Biochemist: The target is the fimbrin-like protein FimI from Erwinia: MHTYRKRFSAVFALSAVVSISNPAVAADNVTETKPPVSHLGGTLHLQGSVVNTPCVIDNSSASQSVELGQLRTADISDKNAVSSPVDFAIKLIGCASDTYSKASVTFSGNTLAGNARALAPVGSQANSSVAKGIGIQILQDGKAVQLDGEQPTMAKSINARNSDMKFQAQYIALGEATEVTPGAANANVSFTVHYQ

The starting minibinder is: MSKDYEALRRLRMEYEDENGETKIANAALLRDEEGNIFAIINLLDKKGKLLGAKRFSPEEVKEMREKVKGKKDENIYILLGLLLKFMKEQ

Co-folded model of the target and the binder:
């Protein structure tokens, strides 16, 4: 009854803010007063689909993980502040370019309420160890794309050799710095390649 | 660095897996910049979901073909045989 699958499972990041309760009552130790360094970060996981088969998807692109890195919450200080974007591509190989001249991508993930251009971190609705006040964006040519599956990206030319569909991923602050909290910041998104 | 592959042939075939579910094998026979011949096979479900994408050497195609030999639906065996034939012709 089970369909076997040869693909990567979704990795649920086990982010624990390990609060070490100090049970030692030797109170004469002086702790250096360093501000806590509060970080958020994680991975964007992409899983692919196609509407037809004029191209082959490169093995590096069909199911890939984009490491967004770690950043201090203080470094994302204003509403709409963004992290440094991280490049990724969906690589198309051997396209039947005499039949189709362009490709585009529809991204579909768990978007933030009222914001089709930002993904919610996995577990943000129920898990206090997940970063709050941030979203994950995908950029095409420096512009955030829709992530709700409703509108494809700008179509790009394809050819019979390699046709890289280039994107970037980044964090975006949704409010002021006081509203951004540290924690895990992973997201999942499905993509579908369309041809025209 | 993105490598630039020459696409020599394209093959596509539907088949049923051991559970009776329709799958699509969508393959390209390729040559890399060093002249090595290989295939990339996308495995898709009926709805177009990418279940996997793997690179195969000629030896790996031969091994996979033996693993699928005798399945009820011969289409994947036929596809892999065609890949091997075209690999030899290069």
């Amino acid at each position: 009854m089970h369909t076997y699958r040869k693909r990567f499972s979704a990795v649920f990041a086990l982010s624990a803010v390990v609060s070490i309760s100090n049970p030692a009552v030797a109170a004469d130790n002086v702790t250096e007063t360093k501000p806590p360094v509060s970080h958020l970060g994680g991975t964007l996981h992409l899983q692919g689909s196609v509407v037809n088969t004029p191209c082959v998807i490169d093995n590096s692109s069909a199911s890939q993980s984009v490491e967004l890195g770690q950043l201090r919450t203080a470094d994302i200080s204003d509403k709409n502040a963004v992290s440094s974007p991280v490049d990724f591509a969906i690589k198309l190989i051997g396209c039947a370019s005499d039949t189709y001249s362009k490709a585009s991508v529809t991204f579909s993930g768990n978007t933030l309420a009222g914001n089709a251009r930002a993904l919610a971190p996995v577990g943000s609705q129920a898990n206090s160890s997940v970063a709050k006040g941030i979203g994950i964006q995908i950029l095409q040519d420096g512009k955030a794309v829709q992530l709700d599956g409703e509108q494809p990206t700008m179509a790009k030319s394809i050819n019979a050799r390699n046709s890289d569909m280039k994107f970037q991923a980044q964090y975006i602050a949704l409010g002021e710095a006081t509203e951004v909290t540290p924690g895990a910041a992973n997201a999942n998104v499905s993509f579908t390649v369309h041809y025209q | 660095m993105s490598k630039d592959y020459e696409a020599l042939r394209r093959l596509r075939m539907e088949y049923e897996d051991e559970n009776g579910e329709t799958k699509i094998a969508n393959a390209a026979l390729l040559r890399d910049e060093e002249g090595n011949i290989f295939a990339i096979i996308n495995l898709l479900d009926k709805k177009g979901k990418l279940l996997g994408a793997k690179r195969f050497s000629p030896e790996e195609v031969k091994e996979m073909r033996e693993k699928v030999k005798g399945k009820k639906d011969e289409n994947i065996y036929i596809l892999l045989g065609l890949l091997l034939k075209f690999m030899k012709e290069q």

Structural biologist: All the structures here, and every verdict on whether binding rises, falls or holds, are computed rather than measured.

Biochemist: The first round mutates the binder with S2D, A25L and D73N. S2 hydrogen-bonds to target D164, while the other two have no stable partner on the target. Would swapping to this variant improve our hit?

Structural biologist: Yes, a predicted improvement, so it becomes the baseline. D2 loses the hydrogen bond, and neither L25 nor N73 holds a contact. The binder shifts, and its R10 trades target T53 and V56 for A96. These contacts don't explain the gain, and no single mutation can take the credit.

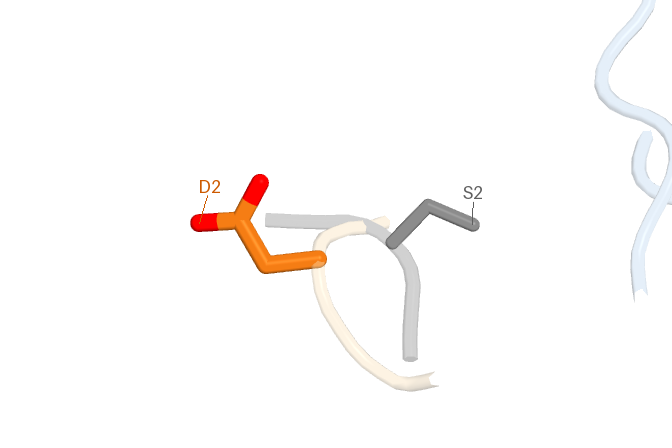
S2D, with the old binder laid onto the new pose and no target residue near enough to draw; close-ups show old side chains in gray, new ones in orange and target residues in blue. Here and below, any dashes link polar atoms that lie close in one sampled model; some don't hold up in repeat predictions, and the text doesn't count them.

Biochemist: M13, on the binder's first strand, has no lasting target contact. After M13F, is binding more or less avid?

Structural biologist: Less avid, the prediction suggests. F13 finds no partner either, though the pose moves and binder R10 regains its bond to target T53. The rigid ring may fit less well than flexible methionine.

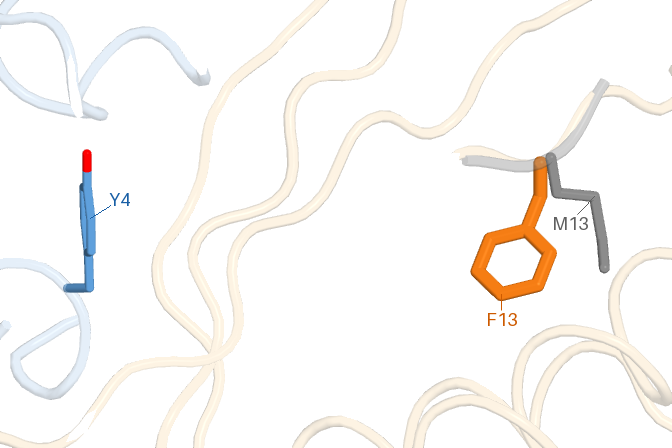
M13F, with target Y4.

Biochemist: R9, on the same strand, also lacks a regular partner. What happens to binding with R9E?

Structural biologist: Predicted binding drops sharply. E9 gains a hydrogen bond to target H2, but the binder moves, its D4 stops packing against target R161, and its L50 loses a bond to target Q47. Reversing the charge may favor a poorer placement overall.

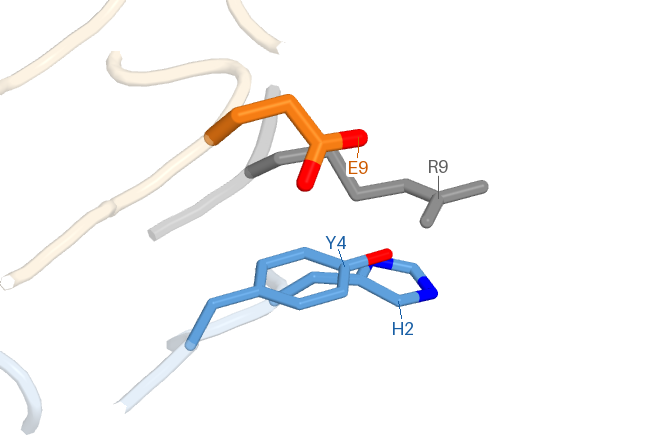
R9E, with target H2 and Y4.

Biochemist: Binder R10 hydrogen-bonds to the backbone of target P54 and G94 and rests against A96. Binder R12 bonds to target T53, and binder F56 has no stable contact. Should I expect R10H, R12Q and F56H together to boost binding?

Structural biologist: No, expect a steep decline. The variant cannot be placed reliably on the target. Shortening both arginines plausibly puts their partners out of reach, but this round cannot separate the three mutations.

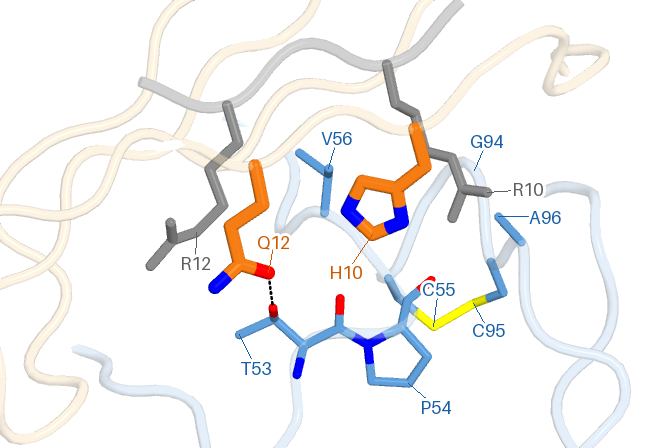
R10H and R12Q, with target T53, P54, C55, V56, G94, C95 and A96.

Biochemist: I40, on the binder's third strand, lies against target V56 and D58. How should I40W rank against the baseline?

Structural biologist: Far below it in predicted binding, with no trustworthy model of the complex. Isoleucine probably fills a tight space between the binder's sheet and the target loop, leaving no room for tryptophan's double ring.

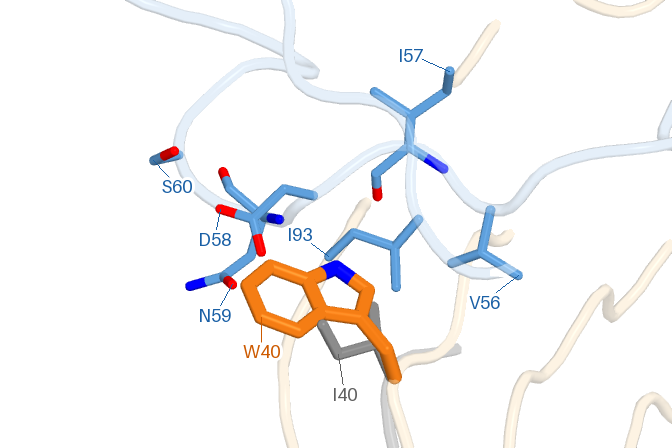
I40W laid onto the earlier pose, with target V56, I57, D58, N59, S60 and I93.

Biochemist: R55, on the binder's fourth strand, only grazes target N59. Predict the consequence of R55N for target engagement.

Structural biologist: Probably much weaker engagement. N55 brushes target D58 and N59, the pose changes, and binder R10 loses its bond to the backbone of target P54. Removing a positive charge near the acidic D58 may matter more than the light contact suggests.

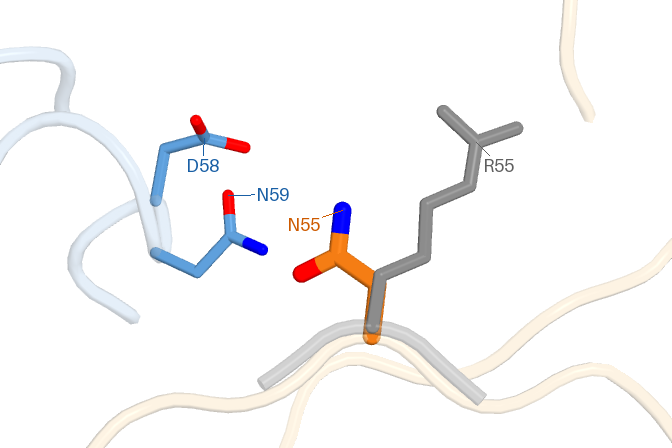
R55N, with target D58 and N59.

Biochemist: Back to binder R10, which reaches target P54, G94 and A96. Would replacing the baseline with the R10N variant be an improvement?

Structural biologist: No, a major predicted setback, and no dependable binding position emerges. So changing R10 alone is enough to do that. Asparagine and histidine can both donate hydrogen bonds, but they likely lack the reach and steady positive charge with which arginine bridges two target loops.

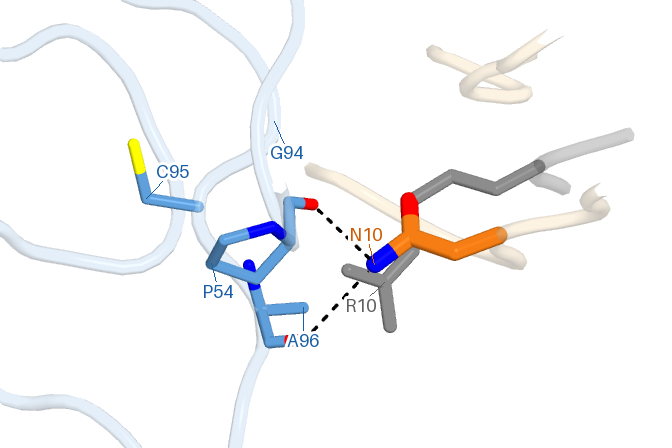
R10N, with target P54, G94, C95 and A96.

Biochemist: G48, in a binder loop, makes a backbone-to-backbone hydrogen bond with target V50. Does the G48L variant bind more or less avidly?

Structural biologist: Far less avidly, by prediction, and its placement becomes uncertain. Leucine could make the same backbone bond in principle, so I suspect its side chain crowds the target strand, or the loop needs a bend that glycine adopts more easily.

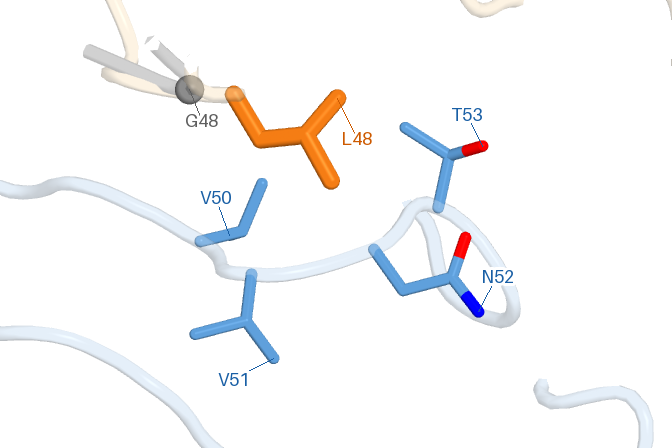
G48L laid onto the earlier pose, with target V50, V51, N52 and T53.

Biochemist: Binder E6 makes only glancing contact with target R161. If E6D goes in, what happens to binding?

Structural biologist: Computed binding decreases. D6 forms a salt bridge with R161, but binder D4 stops packing against that same arginine, and binder R10 rearranges its contacts. The two aspartates may compete for one partner, so the new salt bridge need not be a net gain.

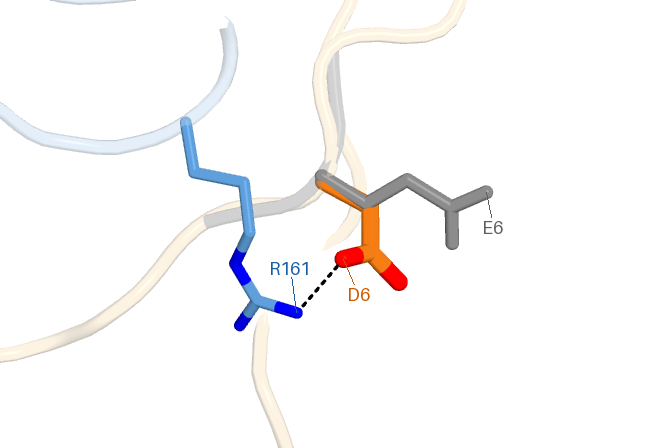
E6D, with target R161.

Biochemist: Binder L50 bonds through its backbone to target Q47 and G48, and nestles among target G48, S49, I57 and A62. Should I expect a boost from L50A?

Structural biologist: No, expect a large decline, with no convincing bound arrangement. Alanine keeps the backbone groups but removes most of the hydrophobic side chain. Leucine's packing probably holds this loop where its hydrogen bonds can form.

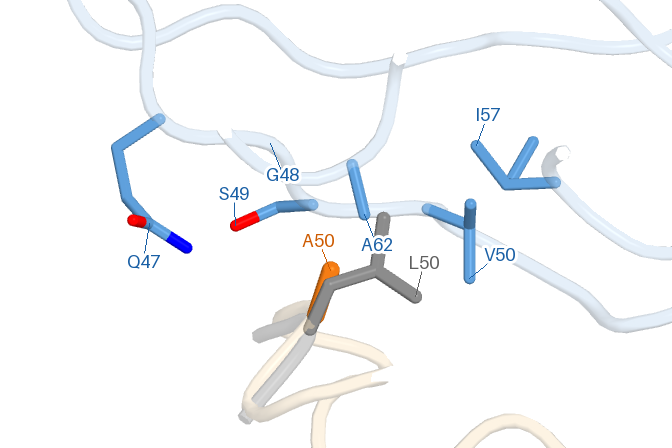
L50A laid onto the earlier pose, with target Q47, G48, S49, V50, I57 and A62.

Biochemist: Binder F56 has no persistent contact with the target. Where does F56L rank?

Structural biologist: About level with the baseline in the predictions, so it isn't carried forward. L56 also lacks a partner. The pose adjusts, and binder R10 exchanges target A96 for T53, C55 and V56. Another hydrophobic side chain seems able to stand in for the ring.

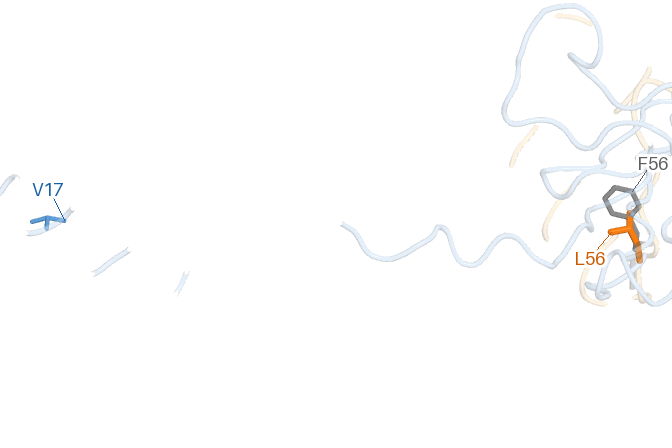
F56L, with target V17.

Biochemist: Binder Y5 leans on target I93, and its backbone bonds to target N162. What do you predict for engagement after Y5K?

Structural biologist: Probably far weaker engagement, and the complex can no longer be modelled with confidence. Tyrosine's broad ring likely covers the hydrophobic I93 in a way that a slender, charged lysine cannot.

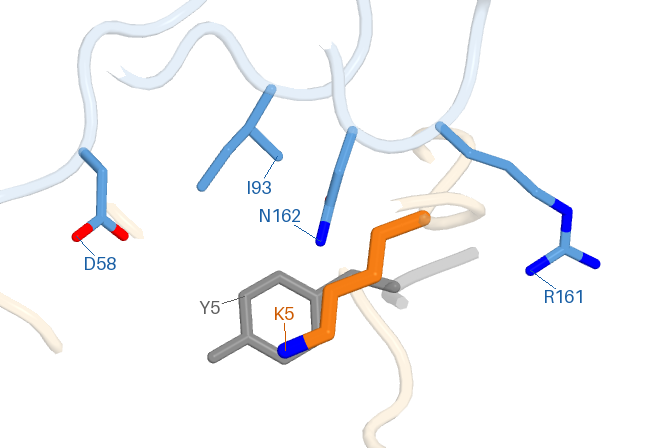
Y5K laid onto the earlier pose, with target D58, I93, R161 and N162.

Biochemist: Next come L11M, M13F and L43V, at binder strand positions with no stable target contacts. Would switching to this variant improve our hit?

Structural biologist: No, a severe setback is predicted. The binder repositions, and none of the new residues gains a partner. M13F alone costs less, which suggests that the other mutations add to the damage, perhaps by changing how the sheet packs.

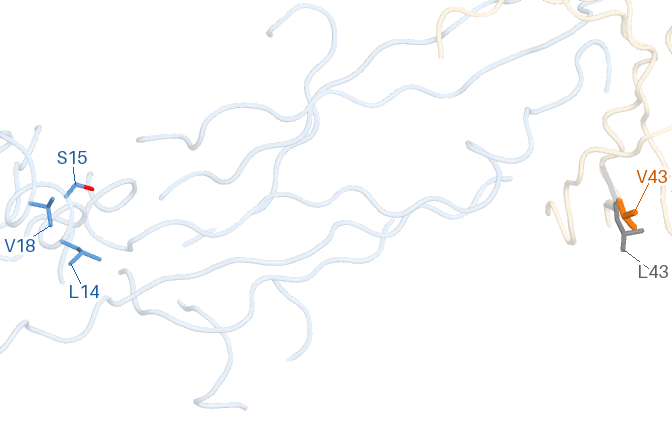
L43V, with target L14, S15 and V18.

Biochemist: Binder K54 just brushes target N59, while binder E16 and N73 hold no contacts. With E16D, K54W and N73V, is binding more or less avid?

Structural biologist: Much less avid, as modelled. W54 still only skims N59, D16 and V73 gain nothing, and the pose moves. The contacts reveal neither the cause nor which mutation is responsible.

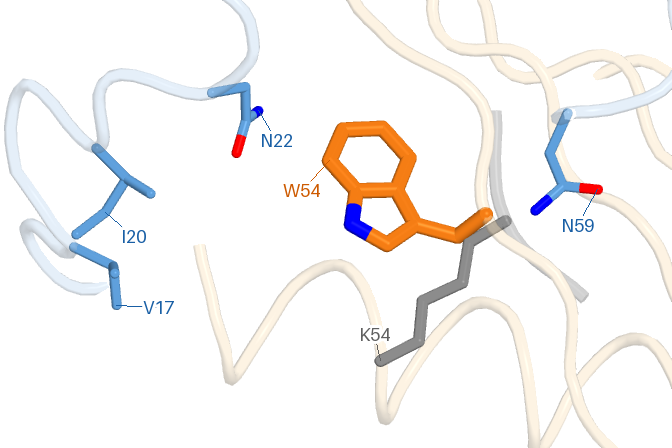
K54W, with target V17, I20, N22 and N59.

Biochemist: Binder L43 has no regular target partner. What happens to binding with L43A alone?

Structural biologist: Predicted binding falls a long way. A43 has no partner either, and as the binder shifts, its R10 swaps target A96 for T53. Position 43 lies between binder N42 and L44, which both meet the target, so leucine may support that strand from the opposite face. That would also fit the round containing the smaller valine.

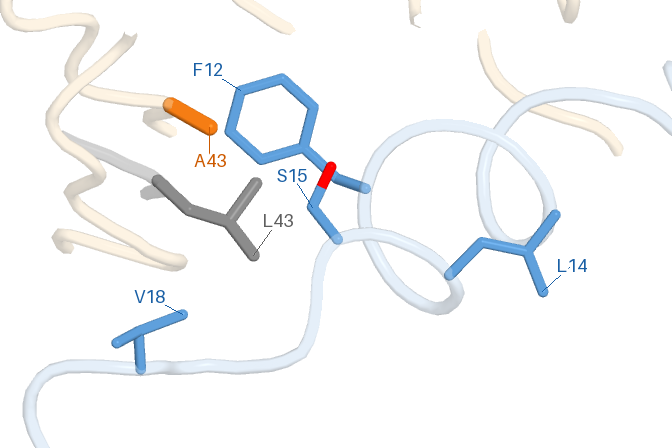
L43A, with target F12, L14, S15 and V18.

Biochemist: N75, in the binder's second helix, has no lasting target contact. Should I expect N75A to boost binding?

Structural biologist: Yes, a boost is predicted, and this becomes the baseline. A75 lightly touches target F8, and binder R10 leaves target A96 for T53, C55 and V56. That rearrangement also accompanies E6D and F56L, so it is unlikely to explain the gain alone. Alanine may instead stabilize the helix and offer F8 a less polar neighbor.

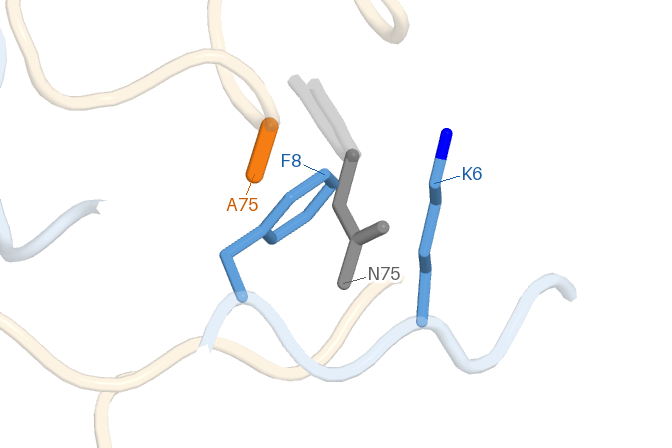
N75A, with target K6 and F8.

Biochemist: In this baseline, binder R9 rests on target H2. Binder R12 touches target T3, bonds to T53 and pairs backbones with Y4. Binder M13 also pairs with Y4 and packs against it. How should a variant with R9A, R12E and M13V rank?

Structural biologist: Far below the baseline in computed binding. E12 keeps the bond to T53, but the pose changes and all three positions lose their hold on the target's N-terminal segment. Losing that strand-like pairing is a plausible cause, though the mutations' separate shares are unknown.

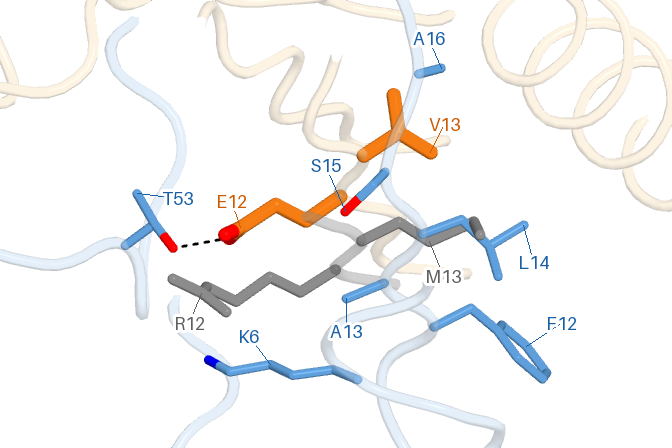
R12E and M13V, with target K6, F12, A13, L14, S15, A16 and T53.

Biochemist: Which design comes out best overall?

Structural biologist: The one carrying S2D, A25L, D73N and N75A. Its predicted binding is far better than the starting design's, and its interface is modelled with confidence. Its sequence is: MDKDYEALRRLRMEYEDENGETKILNAALLRDEEGNIFAIINLLDKKGKLLGAKRFSPEEVKEMREKVKGKKNEAIYILLGLLLKFMKEQ

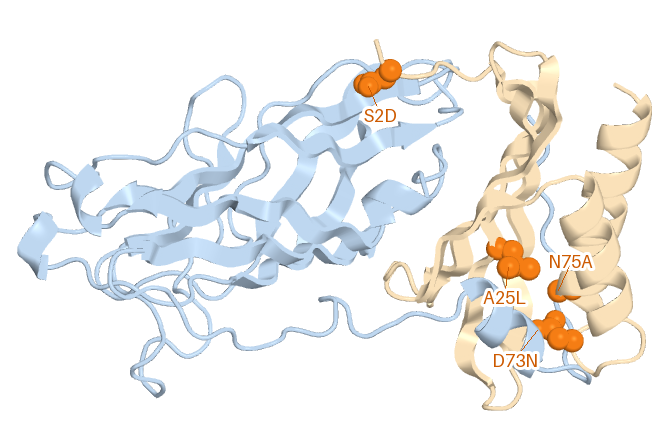
The whole final complex, with the target in pale blue, the binder in pale orange and the side chains that differ from the start as orange spheres.

Biochemist: So what does this target want from a binder?

Structural biologist: The predictions favor a sheet laid against the target loop from T53 to D58. On the binder, that means a long arginine at 10 to reach the backbone of target T53, P54 and G94, and a compact hydrophobic residue at 40 against target V56. Binder N26 and N42 also hydrogen-bond to that loop's backbone, though no round tests them.

Around this center, they favor glycine at binder position 48 and leucine at 50 to pair with the target strand from Q47 to V50, an aromatic ring at 5 over target I93, and arginine at 55, which forms a salt bridge with target D58 in the final model. That model also lays binder residues 9 to 13 along the target's N-terminus, with R9, R12 and M13 best left in place. Leucine at 43 and alanine at 75 are favored despite little direct contact.

The predictions argue against adding bulk at binder positions 40 or 48, shortening the side chains at 10, 43, 50 or 55, putting lysine at 5, or reversing the charge at 9. They also argue against keeping a mutation just because it adds a hydrogen bond or salt bridge, since R9E and E6D each do so while predicted binding falls.